Q: What is the target, and where is the site?

A: It is a DUF4351 domain-containing protein from a Planctomycetaceae bacterium, possibly just one domain. The site is mostly helical, mixing acidic and hydrophobic side chains.

Q: The target sequence is: MRESVTYQAILEEGREEGGIRELHRMILRQGRVRFGEADEAVRQQIEAIRDIDRLEDLTERLVIVSSWDELMA

The binder, a nanobody, starts as: QVQLVESGGGLVQAGGSLRLSCAASGITSFIRVIGWYRQAPGKERELVAGIRLSDGSTYYADSVKGRFTISRDNAKNTVYLQMNSLKPEDTAVYYCAALSFPRGPEMYWGQGTQVTVSS

How are designs judged?

A: Every structure and outcome here is computed, with no laboratory measurement behind it. Each round compares a mutated binder with the reference, the best design so far. Numbering runs sequentially along each chain, without an antibody scheme.

Q: Thr58 in CDR2 grazes target Ile64. Is the T58Y variant predicted to bind more tightly?

A: Yes, and it becomes the reference. Tyrosine also only grazes Ile64, so the contacts don't explain the gain.

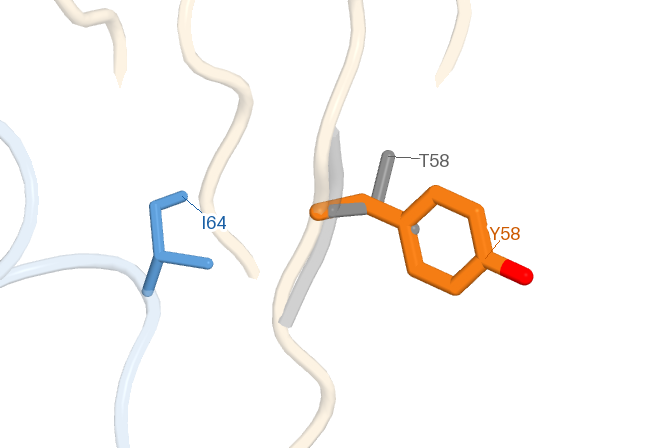
T58Y near target Ile64, with the old side chain gray, the new one orange and target residues blue. Each close-up shows one of several predicted models, with close polar atoms joined by dashes; some don't hold up in repeat predictions, and the text doesn't count them.

Q: Pro105 in CDR3 rests against target Leu23 and Met26. With P105L, would predicted binding get stronger?

A: No, it would weaken. Leucine keeps Leu23 but loses Met26. Proline's compact ring probably fits better and may stiffen the loop.

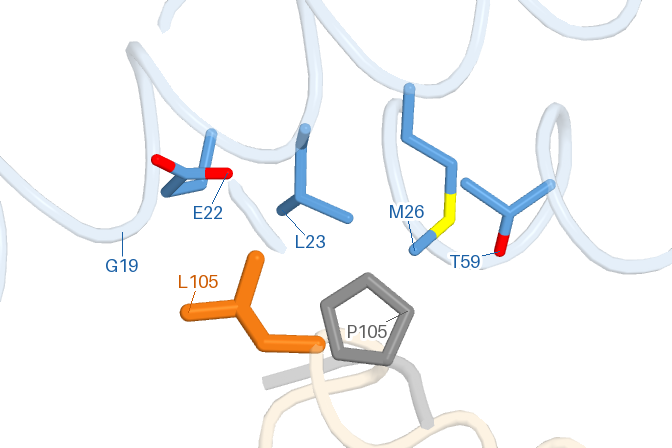
P105L near target Glu22, Leu23 and Met26.

Q: Ile34 in CDR1, and Pro102 and Glu106 in CDR3, have no stable target contacts. Does I34V+P102F+E106D impair predicted binding?

A: No, it improves it, and all three carry forward. Val34 brushes target Val63, Asp106 brushes target Met26, and Phe102 makes no lasting contact. These light touches explain little, and no single mutation can take the credit.

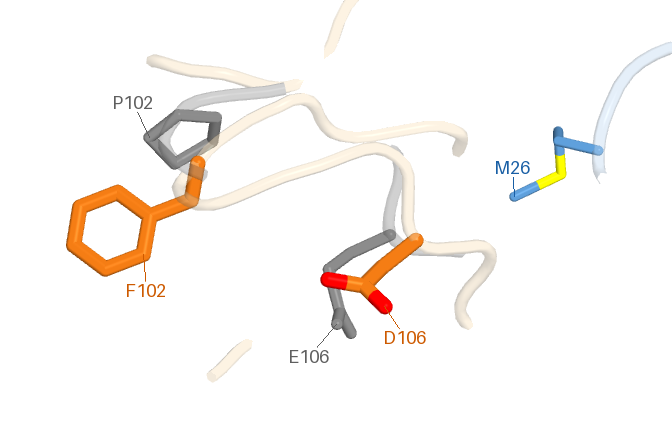
E106D and P102F, with target Met26.

Q: Val33 in CDR1 lies against target Glu60 and Val63. How does predicted binding shift with V33T, if at all?

A: It shifts upward, giving a new reference. Threonine keeps both contacts, and binder Phe101 gains target Leu23. Threonine has valine's branched shape plus a hydroxyl, which may suit a spot between an acid and a hydrophobic side chain.

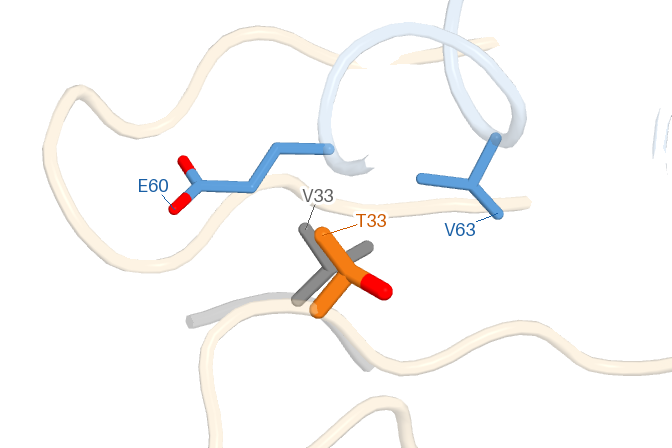
V33T beside target Glu60 and Val63.

Q: Arg52 in CDR2 forms salt bridges with target Asp57 and Glu60 and packs against Glu60 and Ile64. Is R52N expected to bind more tightly?

A: No, predicted binding is far weaker, with no reliable placement on the target. Short, neutral asparagine presumably cannot replace arginine's reach or charge.

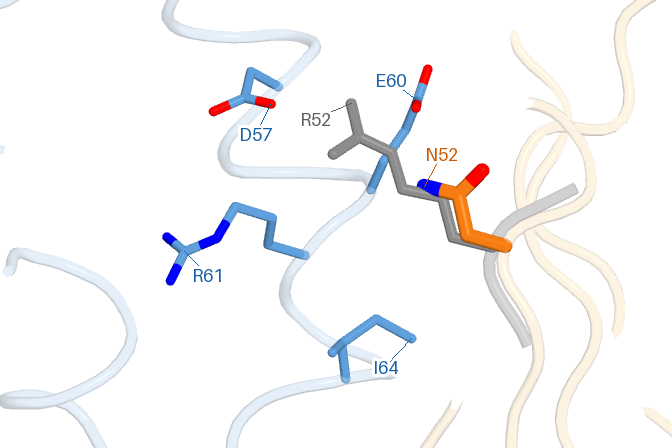
R52N laid onto the reference pose, near target Asp57, Glu60 and Ile64.

Q: In CDR3, Phe101 packs against target Leu23, Glu56, Thr59 and Glu60, while Gly104 skims target Glu22 and Asp106 skims Met26. Would F101E+G104S+D106R strengthen predicted binding?

A: No, it would weaken greatly, leaving the pose uncertain. Trading a ring for an acid beside two target glutamates is a plausible cause, though the other mutations may contribute.

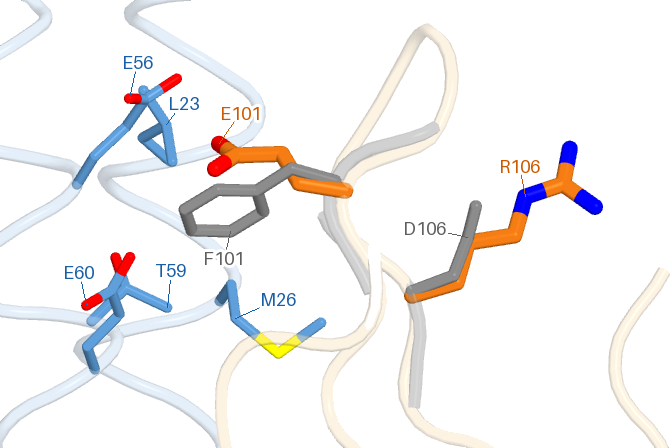
F101E and D106R laid onto the reference pose, near target Leu23, Met26, Glu56 and Glu60.

Q: Binder Tyr58 grazes target Ile64. Does reverting it with Y58T impair predicted binding?

A: No, binding is left about intact, and the reference keeps tyrosine. Threonine makes the same light contact, so tyrosine's earlier advantage is not evident in this background.

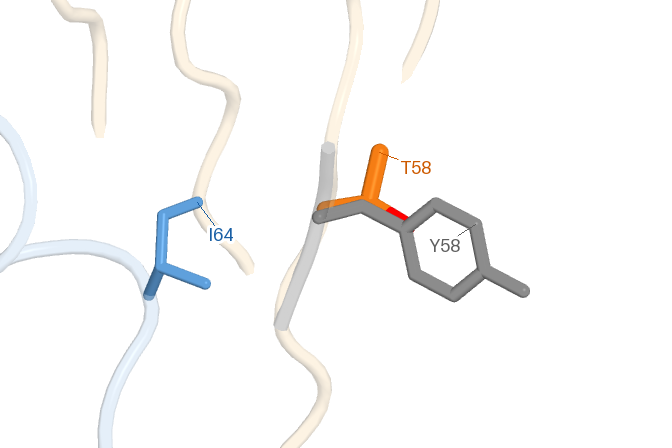
Y58T near target Ile64.

Q: Binder Arg52 pairs with target Asp57 and Glu60 and leans on Ile64. Which way does R52Y move predicted binding?

A: Sharply downward, and no dependable pose emerges. Tyrosine offers bulk but no charge. Together with the asparagine result, this suggests the salt bridges matter.

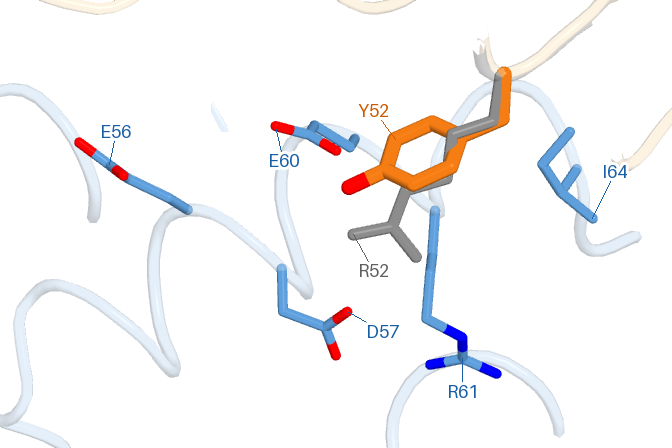
R52Y laid onto the reference pose, near target Asp57, Glu60 and Ile64.

Q: Binder Phe101 lies across target Leu23, Glu56, Thr59 and Glu60. Is F101K a tighter binder in the prediction?

A: No, it is weaker. Lysine hydrogen-bonds to Thr59 and the Glu56 backbone and forms a salt bridge with Glu60, while binder Leu99 picks up target Met26. These gains apparently don't repay the loss of the ring's broad packing.

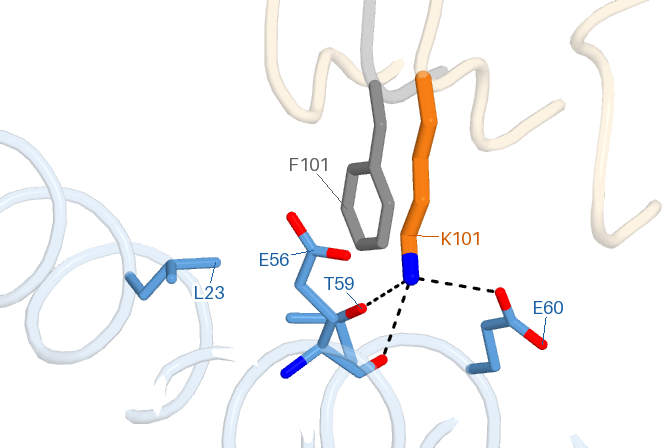
F101K among target Leu23, Glu56, Thr59 and Glu60.

Q: Binder Thr33 sits against target Glu60 and Val63. If the binder carried T33Q, would modelled binding get stronger?

A: No, it would become much weaker. Glutamine keeps Val63 and hydrogen-bonds to the backbone of target Thr59, but both it and binder Leu99 lose their packing with Glu60. The longer side chain probably disturbs a close fit.

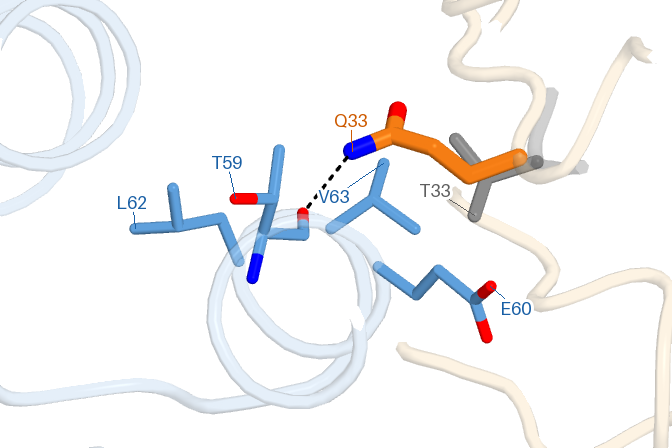
T33Q near target Thr59, Glu60 and Val63.

Q: Binder Tyr58 brushes target Ile64. In CDR3, Leu99 packs against target Thr59 and Glu60, and Arg103 brushes Glu22. Does Y58N+L99R+R103F impair predicted binding?

A: Yes, severely, and the binder has no convincing placement. Arginine may fit poorly in leucine's packed position, but the three effects can't be separated.

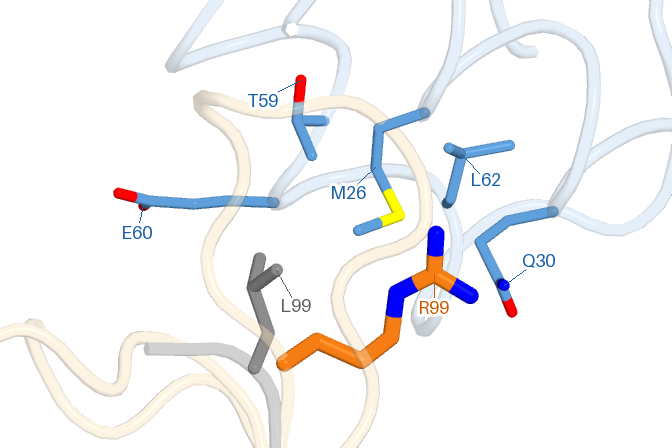
L99R laid onto the reference pose, near target Met26, Thr59 and Glu60.

Q: Binder Thr33 contacts target Glu60 and Val63, Gly35 in CDR1 skims Val63, and Phe101 covers target Leu23, Glu56, Thr59 and Glu60. How does predicted binding shift with T33S+G35N+F101Y?

A: It falls steeply, with no trustworthy pose. Serine lacks threonine's methyl, asparagine needs more room than glycine, and tyrosine adds a hydroxyl to a packed ring. Any of these could be responsible.

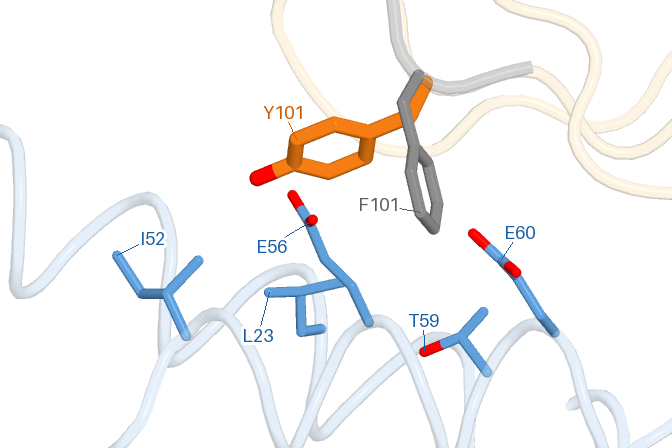
F101Y laid onto the reference pose, near target Leu23, Glu56, Thr59 and Glu60.

Q: In CDR2, Tyr58 grazes target Ile64 and Tyr59 packs against it. Binder Leu99 meets target Thr59 and Glu60. Is Y58W+Y59S+L99S predicted to bind more tightly?

A: No, far less tightly, and its placement is unresolved. The two serines remove much of the packing surface, a likely but unisolated cause.

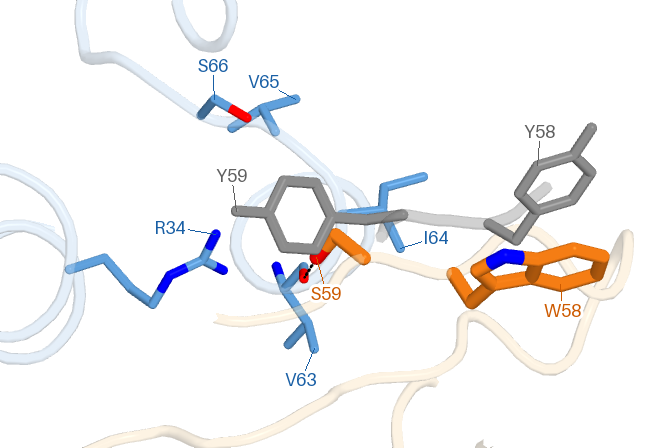
Y59S and Y58W, with target Val63 and Ile64.

Q: Gly50 and Ile51 in CDR2 lightly touch target Val63 and Ile64, and binder Asp106 skims target Met26. Would G50P+I51N+D106E strengthen predicted binding?

A: No, it would drop heavily, with no reliable pose. Such light contacts explain little. Proline and a polar replacement for isoleucine might distort the strand leading into CDR2.

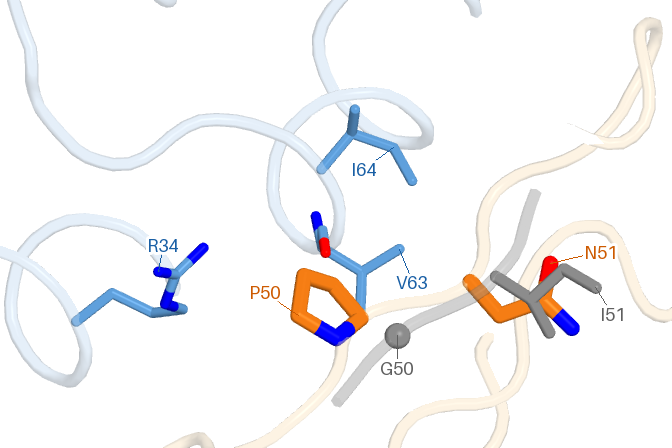
G50P and I51N laid onto the reference pose, near target Val63 and Ile64.

Q: Binder Thr33 packs against target Glu60 and Val63, Ser54 in CDR2 brushes Glu60, and Asp106 brushes target Met26. Does T33Y+S54G+D106Y impair modelled binding?

A: Yes, greatly. Both tyrosines keep their predecessors' contacts, while Gly54 loses its light touch. That hardly explains so large a drop, though crowding at position 33 would agree with the glutamine result.

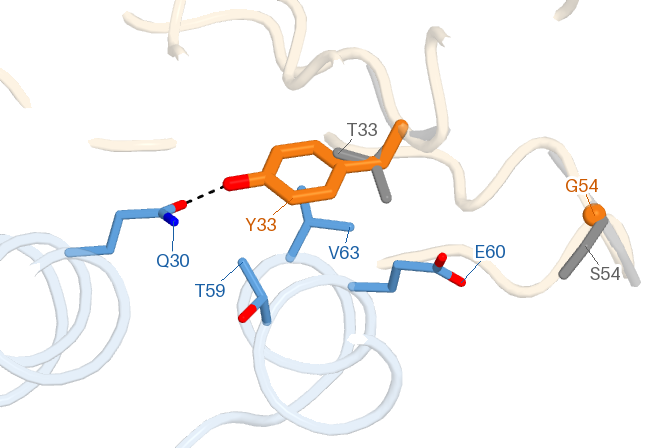
T33Y and S54G near target Glu60 and Val63.

Q: Binder Tyr58 grazes target Ile64, Phe101 spans target Leu23, Glu56, Thr59 and Glu60, and Pro105 now rests on target Glu22, Leu23 and Met26. Where does Y58R+F101L+P105I take predicted binding?

A: Far downward. Arg58 still grazes Ile64, and Ile105 keeps proline's partners and adds target Tyr7, but Leu101 holds only Glu56. Lost ring packing may be to blame, as with lysine, though replacing Pro105 alone also hurt.

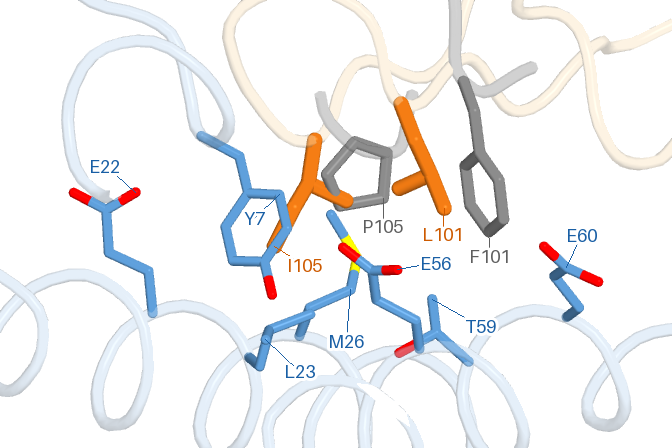
P105I and F101L near target Tyr7, Leu23, Met26 and Glu56.

Q: Arg32 in CDR1 lies against target Glu60. Is R32Y expected to bind more tightly?

A: No, predicted binding is much weaker and the pose is uncertain. Arginine formed salt bridges with target Glu56 and Glu60 in the starting design. Although the reference shows only packing, positive charge probably still helps near these acids.

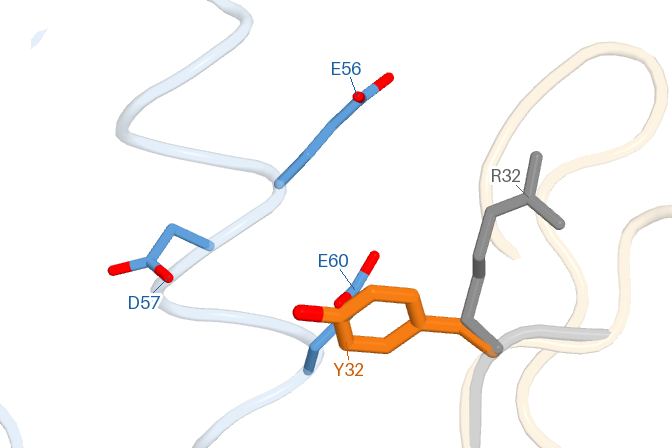
R32Y laid onto the reference pose, near target Glu56, Asp57 and Glu60.

Q: Ser57 in CDR2 just reaches target Ile64. Would S57I make predicted binding stronger?

A: No, it would weaken. Isoleucine packs against Ile64, but binder Arg52 loses its salt bridge with target Glu60. The added hydrophobic contact seems to cost a more valuable charged one.

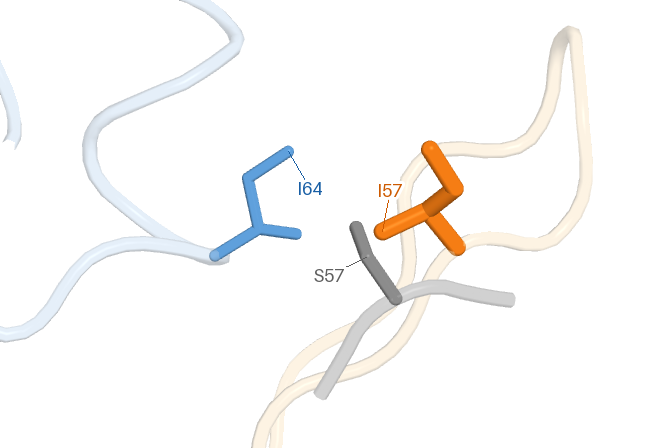
S57I beside target Ile64.

Q: Binder Gly50 and Ile51 skim target Val63 and Ile64, and binder Tyr59 presses on Ile64. Does G50T+I51V+Y59L impair predicted binding?

A: Yes, badly, leaving no credible pose. Threonine may crowd the space glycine leaves, or leucine may poorly replace the ring, but neither is tested alone.

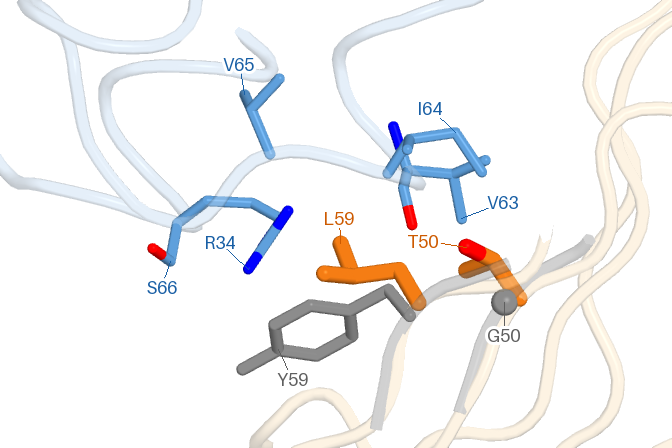
Y59L and G50T laid onto the reference pose, near target Val63 and Ile64.

Q: Which design is best overall?

A: The one carrying V33T+I34V+T58Y+P102F+E106D. It is predicted to bind far better than the start, with a confidently modelled interface.

Its sequence is: QVQLVESGGGLVQAGGSLRLSCAASGITSFIRTVGWYRQAPGKERELVAGIRLSDGSYYYADSVKGRFTISRDNAKNTVYLQMNSLKPEDTAVYYCAALSFFRGPDMYWGQGTQVTVSS

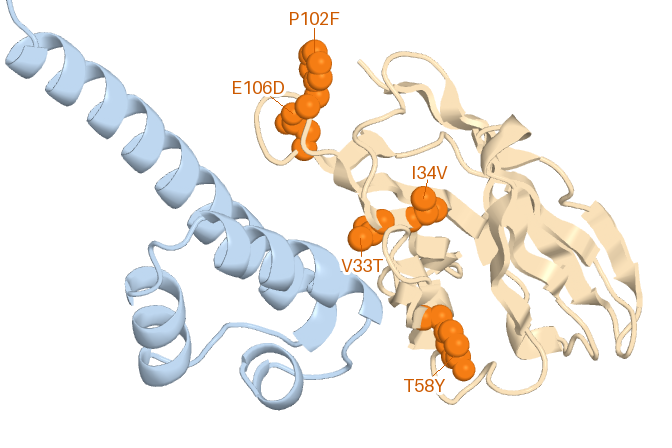
The final complex, with the target pale blue, the binder pale orange and side chains that differ from the start as orange spheres.

Q: What does this target want from a binder?

A: The predictions favor arginines at binder positions 32 and 52, facing the acidic patch around target Asp57 and Glu60. They favor small, branched threonine at 33 against target Glu60 and Val63, phenylalanine at 101 across target Leu23, Glu56, Thr59 and Glu60, and proline at 105 against target Leu23 and Met26.

Further packing comes from binder Tyr59 on target Ile64, Leu99 on target Thr59 and Glu60, framework Leu47 on target Arg34 and Val63, and Met107 on target Gln30, though none is tested alone. Position 58 accepts threonine or tyrosine in the final design.

The predictions argue against removing either arginine's charge, lengthening residue 33, or replacing Phe101 or Pro105. They also disfavor gaining a contact at the expense of established packing or a salt bridge, as bulk at binder position 57 does.